Reading a minibinder interface, trial by trial

The starting design is a 71-residue minibinder modelled against an iron-sulfur cluster assembly accessory protein from Alphaproteobacteria, possibly a single domain of it.

Target: MTHDFSLSSGAKKRISEILSEQNKDTAEKSGVRILVDSGGCNGFQYKFSVDTTNTAEDIIIEEDGAIVIIDKISLDLLKGSELQYEDELMGAHFKIKNPNAASSCGCGNSFSLADEE

Starting design: SREEYVERQKEVAAEVFEEFGLSAEEEEDFVEYLIERFLENMKNYLEYHYPMDLFMSEFRRALRKVLRLRQ

Modelled complex:
């Protein structure tokens, strides 16, 4: 079933690599959690972590060995978004292309909703 | 804090340099440059957006990329 949140091929590859490093000794599966939290210049911020637990309020997206965990509230704010991975020689990070974002801080890690004025 | 990140980056650098048969202590100036460059490029992702473990995972990957290019 489609959750209206997608993973780029670069993001899938990097997530599977990260999780392979985290899971080498354990039967427990981990996933990259994406959280949209209040805060930042424009009211919302993205947070990334590796998590081995989830609840009934979480949606799990598993594609090609990549596991992403997103709670239902965060997923509502991420509708139509794509998780991307930007890779530079001396720096790399996950990035979210969020069509719901009306503006972002100069840092690119926070956003406001595309709402009526 | 920045100091906590720098100390962890030094530990990671020692490990990765050893993987390539190098000594981070003998290349201290290069290691310091790489630490500072990575911190500057990633400054918007410290503490609040990325936990220490994810940050160091990306730093380790970046170091391996740089050292492979030197070979």
């Amino acid at each position: 079933m489609t959750h209206d949140f997608s993973l780029s091929s670069g993001a899938k590859k990097r997530i599977s690599e990260i999780l392979s490093e985290q899971n080498k000794d354990t039967a427990e599966k981990s996933g990259v959690r994406i959280l949209v939290d209040s805060g930042g210049c424009n009211g919302f911020q993205y947070k990334f972590s590796v998590d081995t637990t989830n609840t009934a309020e979480d949606i799990i997206i598993e594609e090609d060995g990549a596991i992403v965990i997103i709670d239902k509230i965060s997923l509502d704010l991420l509708k139509g978004s794509e998780l991307q991975y930007e890779d530079e020689l001396m720096g790399a990070h996950f990035k979210i292309k969020n069509p719901n974002a009306a503006s972002s801080c100069g840092c690119g890690n926070s956003f406001s909703l595309a709402d009526e004025e | 804090s920045r100091e906590e990140y720098v100390e962890r980056q030094k530990e990671v650098a020692a490990e990765v340099f050893e993987e390539f048969g190098l000594s981070a202590e003998e290349e201290e100036d290069f290691v310091e440059y790489l630490i500072e460059r990575f911190l500057e490029n990633m400054k918007n992702y410290l503490e609040y957006h990325y936990p220490m473990d994810l940050f160091m995972s990306e730093f380790r990957r970046a170091l391996r990329k740089v050292l492979r290019l030197r070979q």

The binder's second helix lies against the target loop around M90 and G91. A short binder strand runs beside the target strand carrying Y46 and F48, and the third helix reaches across target R14, I18, Y85, D87 and L89. Every structure and outcome here comes from a model, with no experimental test. Each trial is compared with the reference, the best design so far, and all changes are to the binder.

1. What happens with Y50L in the strand and E58V in the third helix? The pair is predicted to be very harmful, and the reference stays. Binder Y50 rests on target F48 and H93 and hydrogen-bonds to the F94 backbone, while binder E58 forms a salt bridge with target R14 and a hydrogen bond with Y85. Leucine and valine can supply none of these polar side-chain links. The variant has no reliable modelled pose, and either change could be responsible.

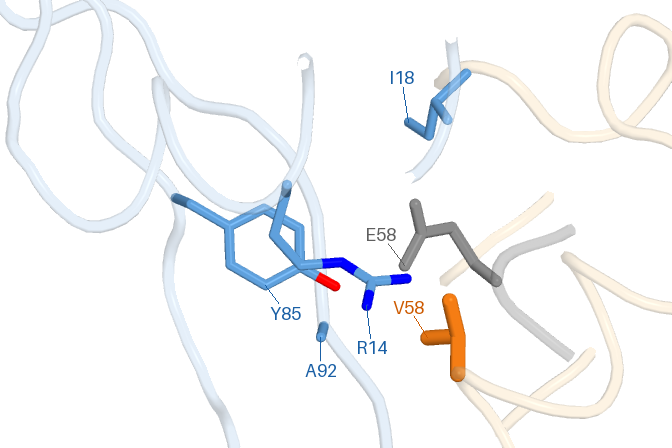
E58V beside target R14, I18, Y85 and A92, with the old side chain in gray, the new one in orange and target residues in blue. Dashes in these pictures mark polar contacts in a single prediction; a bond that most other predictions lack is treated as absent in the text.

2. How does the design fare with L54S and R61Q, both in the third helix? It is expected to be a weaker binder, so neither is kept. Binder L54 nestles among target I18, F48, S49 and V50, a largely nonpolar patch that a small, polar serine would probably cover poorly. Binder R61 forms salt bridges with target E17 and D87, which neutral glutamine cannot. With no convincing pose for the variant, both explanations remain inferences.

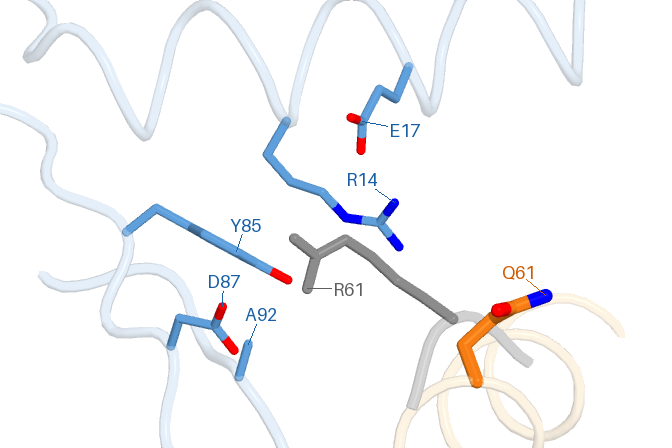
R61Q with target R14, E17, Y85, D87 and A92.

3. What about Y45W in the loop before the strand, with V66A in the third helix? Together they are predicted to be harmless but no improvement, and the reference stands. Tryptophan gives up tyrosine's hydrogen bond to target H93, keeps the packing on H93 and N109, and adds F48 and G108. Alanine leaves target L89 and only grazes M90. Binder L69 also loses L89, while binder Y48 gains a hydrogen bond to target D37. The gains and losses may simply cancel.

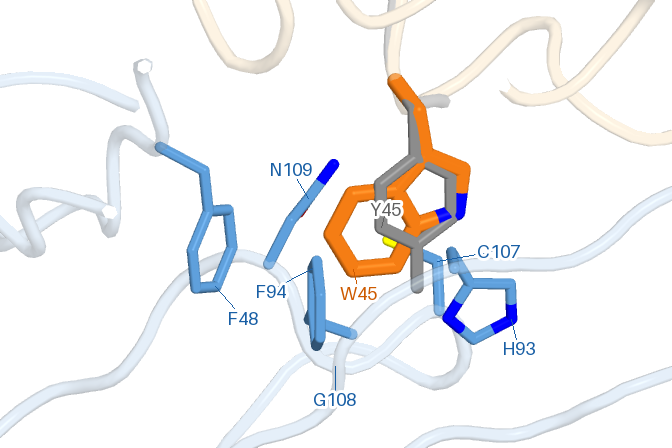
Y45W among target F48, H93, F94, C107, G108 and N109.

4. Where do Y48E in the strand and E58F in the third helix lead? The combination is predicted to be harmful and is set aside. Binder Y48 only brushes target Q45 and K47, though glutamate is generally less suited to a strand than tyrosine. Phenylalanine at 58 has neither the charge to pair with target R14 nor a group to hydrogen-bond with Y85. That loss is a plausible cause, but the model finds no dependable pose to check it against.

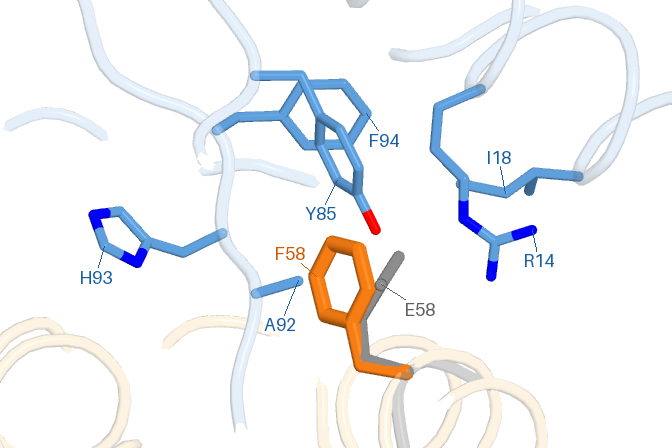
E58F laid onto the earlier design's pose, with target R14, I18, Y85, A92, H93 and F94.

5. What is the effect of F38I and N41A in the second helix? The result is expected to be a weaker binder, leaving the reference in place. Binder F38 covers target M90 and G91, and binder N41 hydrogen-bonds to the M90 backbone. Isoleucine has less reach and alanine has no polar side chain, so the hold on this loop may loosen, although the variant's placement is too uncertain to show it.

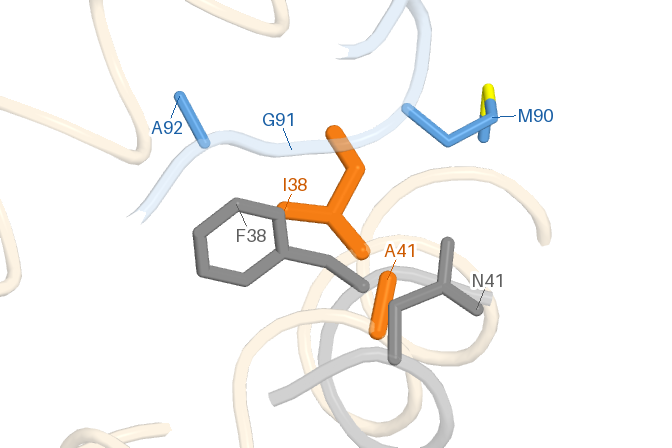
F38I and N41A next to target M90, G91 and A92.

6. What follows from L46P and P51D, in the loops flanking the strand? This pair is predicted to be helpful and becomes the reference. Binder L46 has no stable contact, whereas proline there touches target F111. At 51, aspartate keeps the packing on target S49 and adds a backbone-to-backbone hydrogen bond with F48 and a hydrogen bond to the V50 backbone. Proline lacks a backbone NH, so replacing it plausibly extends the strand pairing. Some binder packing on target G91 and H93 is lost, and the two changes cannot be credited separately.

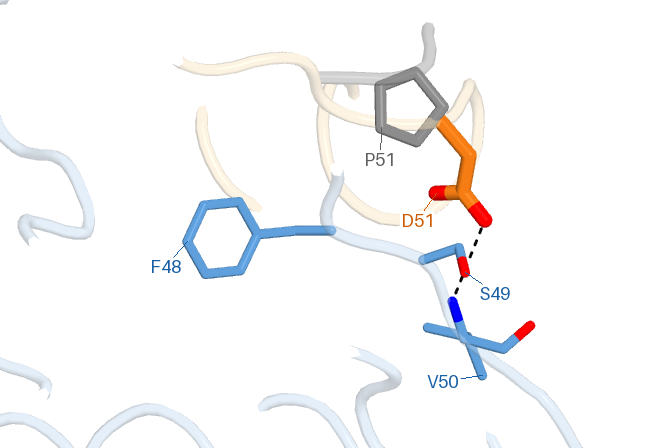
P51D alongside target F48, S49 and V50.

7. How do Y50E in the strand and E58R in the third helix turn out? The design is expected to be a much weaker binder, and both are dropped. Glutamate at 50 puts a charge where a ring lies on target F48 and F94. Arginine at 58 would face target R14 with a like charge in place of an opposite one. No trustworthy pose emerges, and either mismatch could account for that.

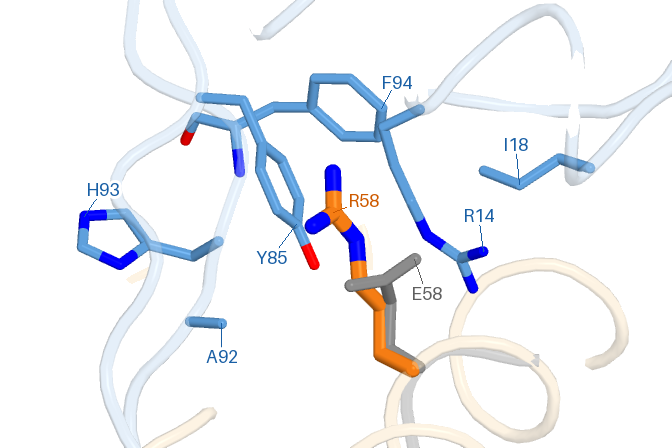
E58R laid onto the earlier design's pose, with target R14, I18, Y85, A92, H93 and F94.

8. And E58L with V66A, both in the third helix? These are predicted to be very harmful, so the reference holds. Leucine cannot reproduce glutamate's links to target R14 and Y85, and alanine trims a side chain that touches target L89 and M90. The variant cannot be placed with confidence. Since V66A was tolerated in trial 3, suspicion falls mainly on E58L, though that trial had a different background and companion change.

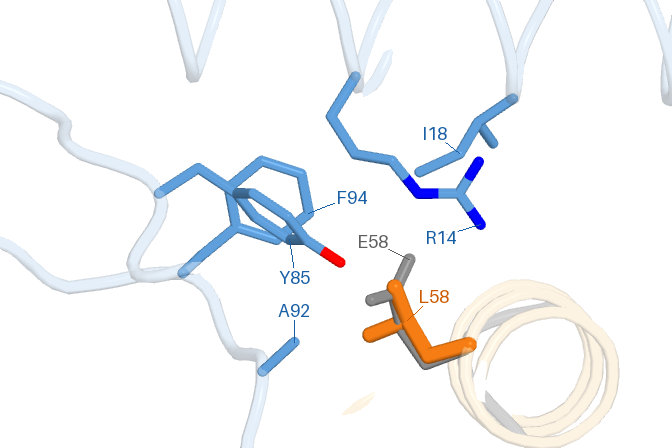
E58L laid onto the earlier design's pose, with target R14, I18, Y85, A92 and F94.

9. What comes of E47P just before the strand and K65L in the third helix? A much weaker binder is expected, and neither is carried forward. Binder E47 shares a backbone hydrogen bond with target Y46, a pairing that proline's constrained backbone could disrupt. Binder K65 forms a salt bridge with target D87 and leans on L89; leucine might keep the packing but not the charge. Without a settled pose, these effects cannot be separated.

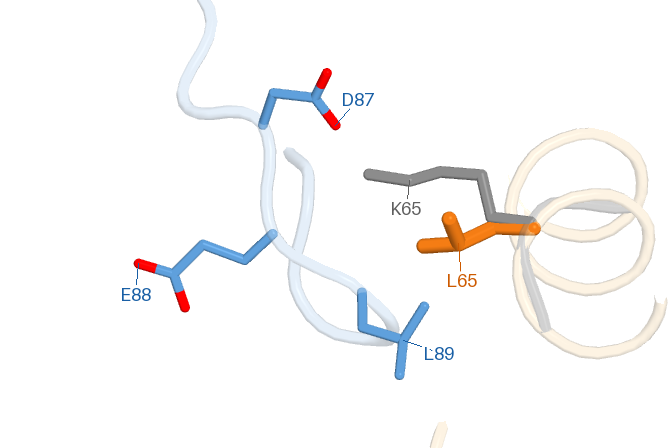
K65L laid onto the earlier design's pose, with target D87, E88 and L89.

10. What if E47N, before the strand, joins L54Y and E58Y in the third helix? The set is predicted to be very harmful and is discarded. Asparagine could in principle keep the backbone bond to target Y46. Tyrosine at 54, however, may crowd the patch around target I18, F48 and V50, and tyrosine at 58 removes the charge facing target R14. These are inferences, as the model gives no clear docking.

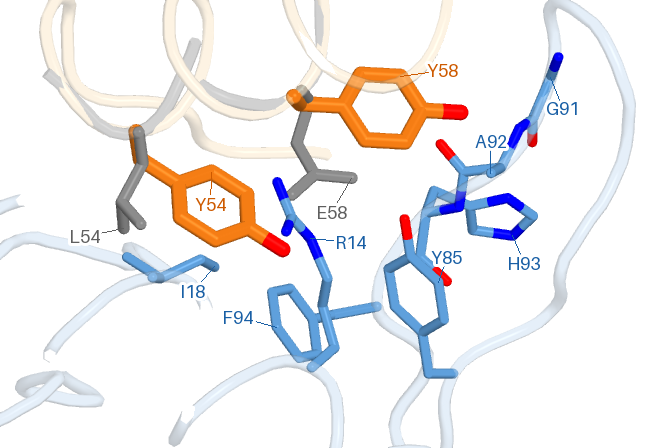
E58Y and L54Y laid onto the earlier design's pose, with target R14, I18, Y85, G91, A92, H93 and F94.

11. How does the design respond to R37Q in the second helix and R61Y in the third? It is expected to be a stronger binder and takes over as the reference. Glutamine at 37 touches target M90 more lightly than arginine does. Binder R61 pairs with target D87 but sits close to the positive target R14. Tyrosine removes that like-charge contact, packs on R14, Y85 and D87, and hydrogen-bonds to D87. This is the likelier source of the gain. Neutrality alone may not suffice, since glutamine here belonged to the weaker variant of trial 2.

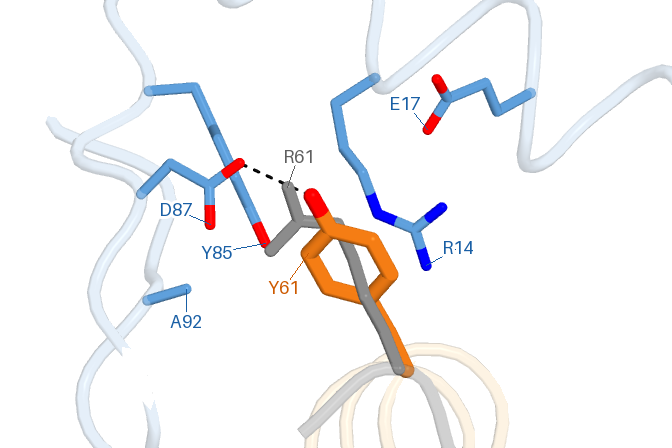
R61Y with target R14, E17, Y85, D87 and A92.

12. What do S1G at the N-terminus and D53A and S57A in the third helix do? Jointly they are predicted to be helpful, and all pass into the reference. Position 1 has no lasting target contact either way. Binder D53 has none either, but alanine there packs on target V50. Alanine at 57 loses serine's side-chain hydrogen bond to target R14, keeps the backbone one, and meets I18. Small nonpolar groups that favor helices seem to suit this edge of the hydrophobic patch.

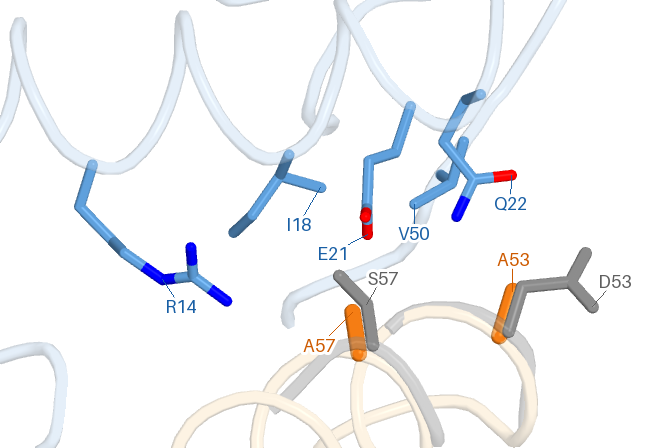
S57A and D53A near target R14, I18, E21, Q22 and V50.

13. What results from Y45I in the loop, with F55Y and K65L in the third helix? The three are predicted to be very harmful, and the reference is unchanged. Isoleucine still packs on target H93, and position 55 has no regular contact before or after. Binder K65, by contrast, has a salt bridge to target D87 and hydrogen bonds to the E88 and L89 backbone, whereas leucine hardly reaches D87 or L89. Binder E47 and Y48 also lose packing on target Y46 and I96, respectively. K65L is the leading suspect, consistent with trial 9.

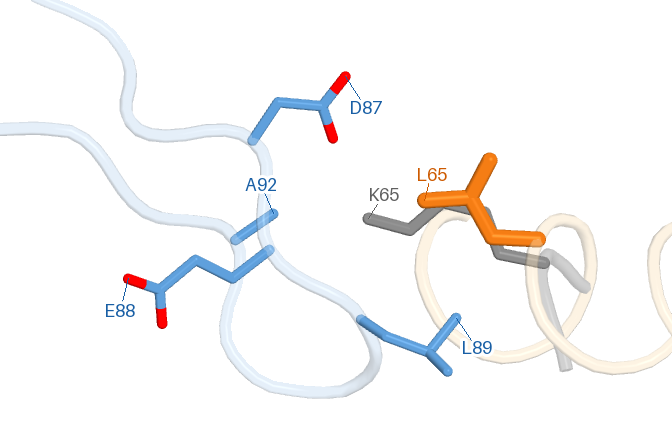
K65L beside target D87, E88, L89 and A92.

14. What about N44K in the second helix, H49E in the strand and A62L in the third helix? A stronger binder is expected, and it becomes the reference. Position 44 makes no steady contact with either side chain. Glutamate at 49 loses histidine's contacts with target Q45 but keeps the backbone pairing with Y46 and F48 and the packing on K47, whose charge may suit it. Leucine at 62 packs on target M90, which alanine scarcely reaches. Binder F38 and N41 lose their contacts with M90, while Q37 gains one. No single change is isolated.

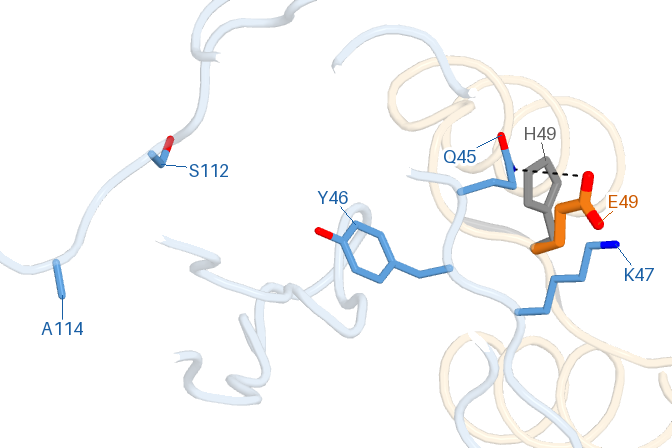
H49E with target Q45, Y46, K47, S112 and A114.

15. How do P46Y in the loop and E49R in the strand compare? The variant is expected to be a much weaker binder and is not kept. Proline's contacts with target Q45 and C107 give way to tyrosine's with F48, H93 and the F94 backbone. Arginine hydrogen-bonds to target Q45 but brings a positive charge beside K47. Binder positions 47 and 49 both lose their backbone bonds to target Y46, and binder Y48 loses packing on Y46 and K95. The new contacts apparently cannot make up for frayed strand pairing.

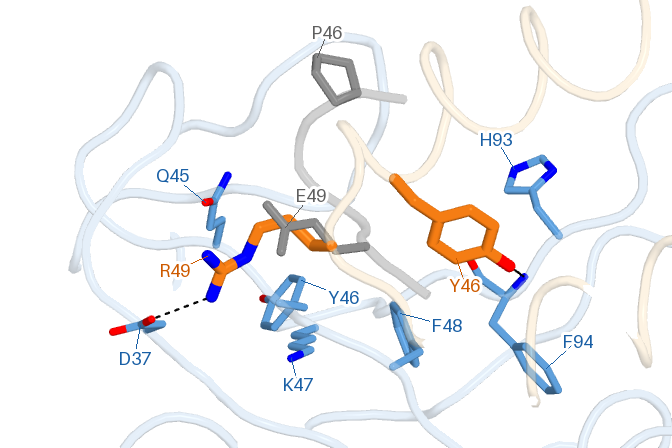
E49R and P46Y with target D37, Q45, Y46, K47, F48, H93 and F94.

16. What happens with E49H and Y50V in the strand and Y61R in the third helix? They are predicted to be harmful, so the reference remains. Histidine keeps the backbone pairing and regains a hydrogen bond to target Q45. Valine still touches target F48 but loses tyrosine's packing and hydrogen bond with F94. Arginine restores the salt bridge to target D87 along with the like-charge contact with R14, and binder K65 and L69 stop packing on target L89. Any of the three changes could contribute.

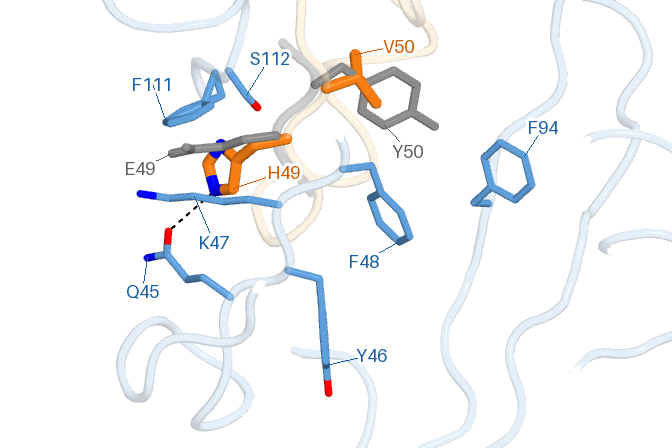
E49H and Y50V with target Q45, Y46, K47, F48, F94, F111 and S112.

The best design overall is that of trial 14, which is expected to be a much stronger binder than the start and has a confidently modelled interface. It carries S1G, R37Q, N44K, L46P, H49E, P51D, D53A, S57A, R61Y and A62L.

Final design: GREEYVERQKEVAAEVFEEFGLSAEEEEDFVEYLIEQFLENMKKYPEYEYDMALFMAEFRYLLRKVLRLRQ

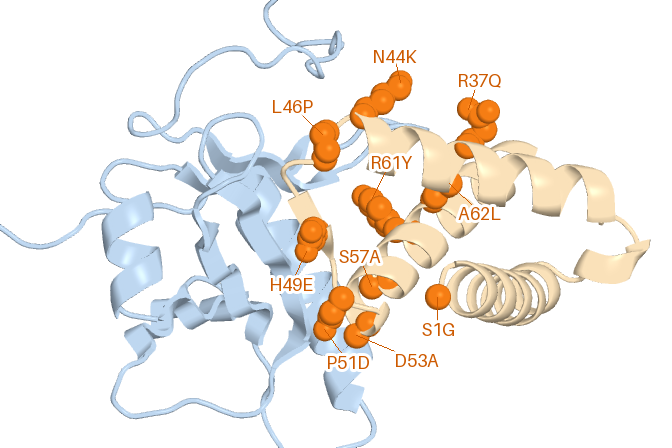
The whole final complex, with the target in pale blue, the binder in pale orange and side chains that differ from the start as orange spheres.

What does this target want from a binder? The predictions favor an unbroken backbone pairing between binder positions 47 to 51 and target Y46 and F48, with proline at 46, glutamate at 49 and aspartate at 51. They favor tyrosine at 50, against target F48 and F94. Along the third helix, they favor leucine at 54 and alanines at 53 and 57 over target I18 and V50, glutamate at 58 for R14 and Y85, tyrosine at 61 between R14 and D87, leucine at 62 on M90, and lysine at 65 for D87 and the neighboring backbone.

The predictions argue against removing the charge at 58 or 65, replacing the ring at 50, making 54 much smaller or larger, putting proline within the paired stretch, and placing positive charge near target R14 or K47. Because changes always came in groups, these preferences are inferred, and the best supported is E58: every variant that replaced it is predicted to be a weaker binder.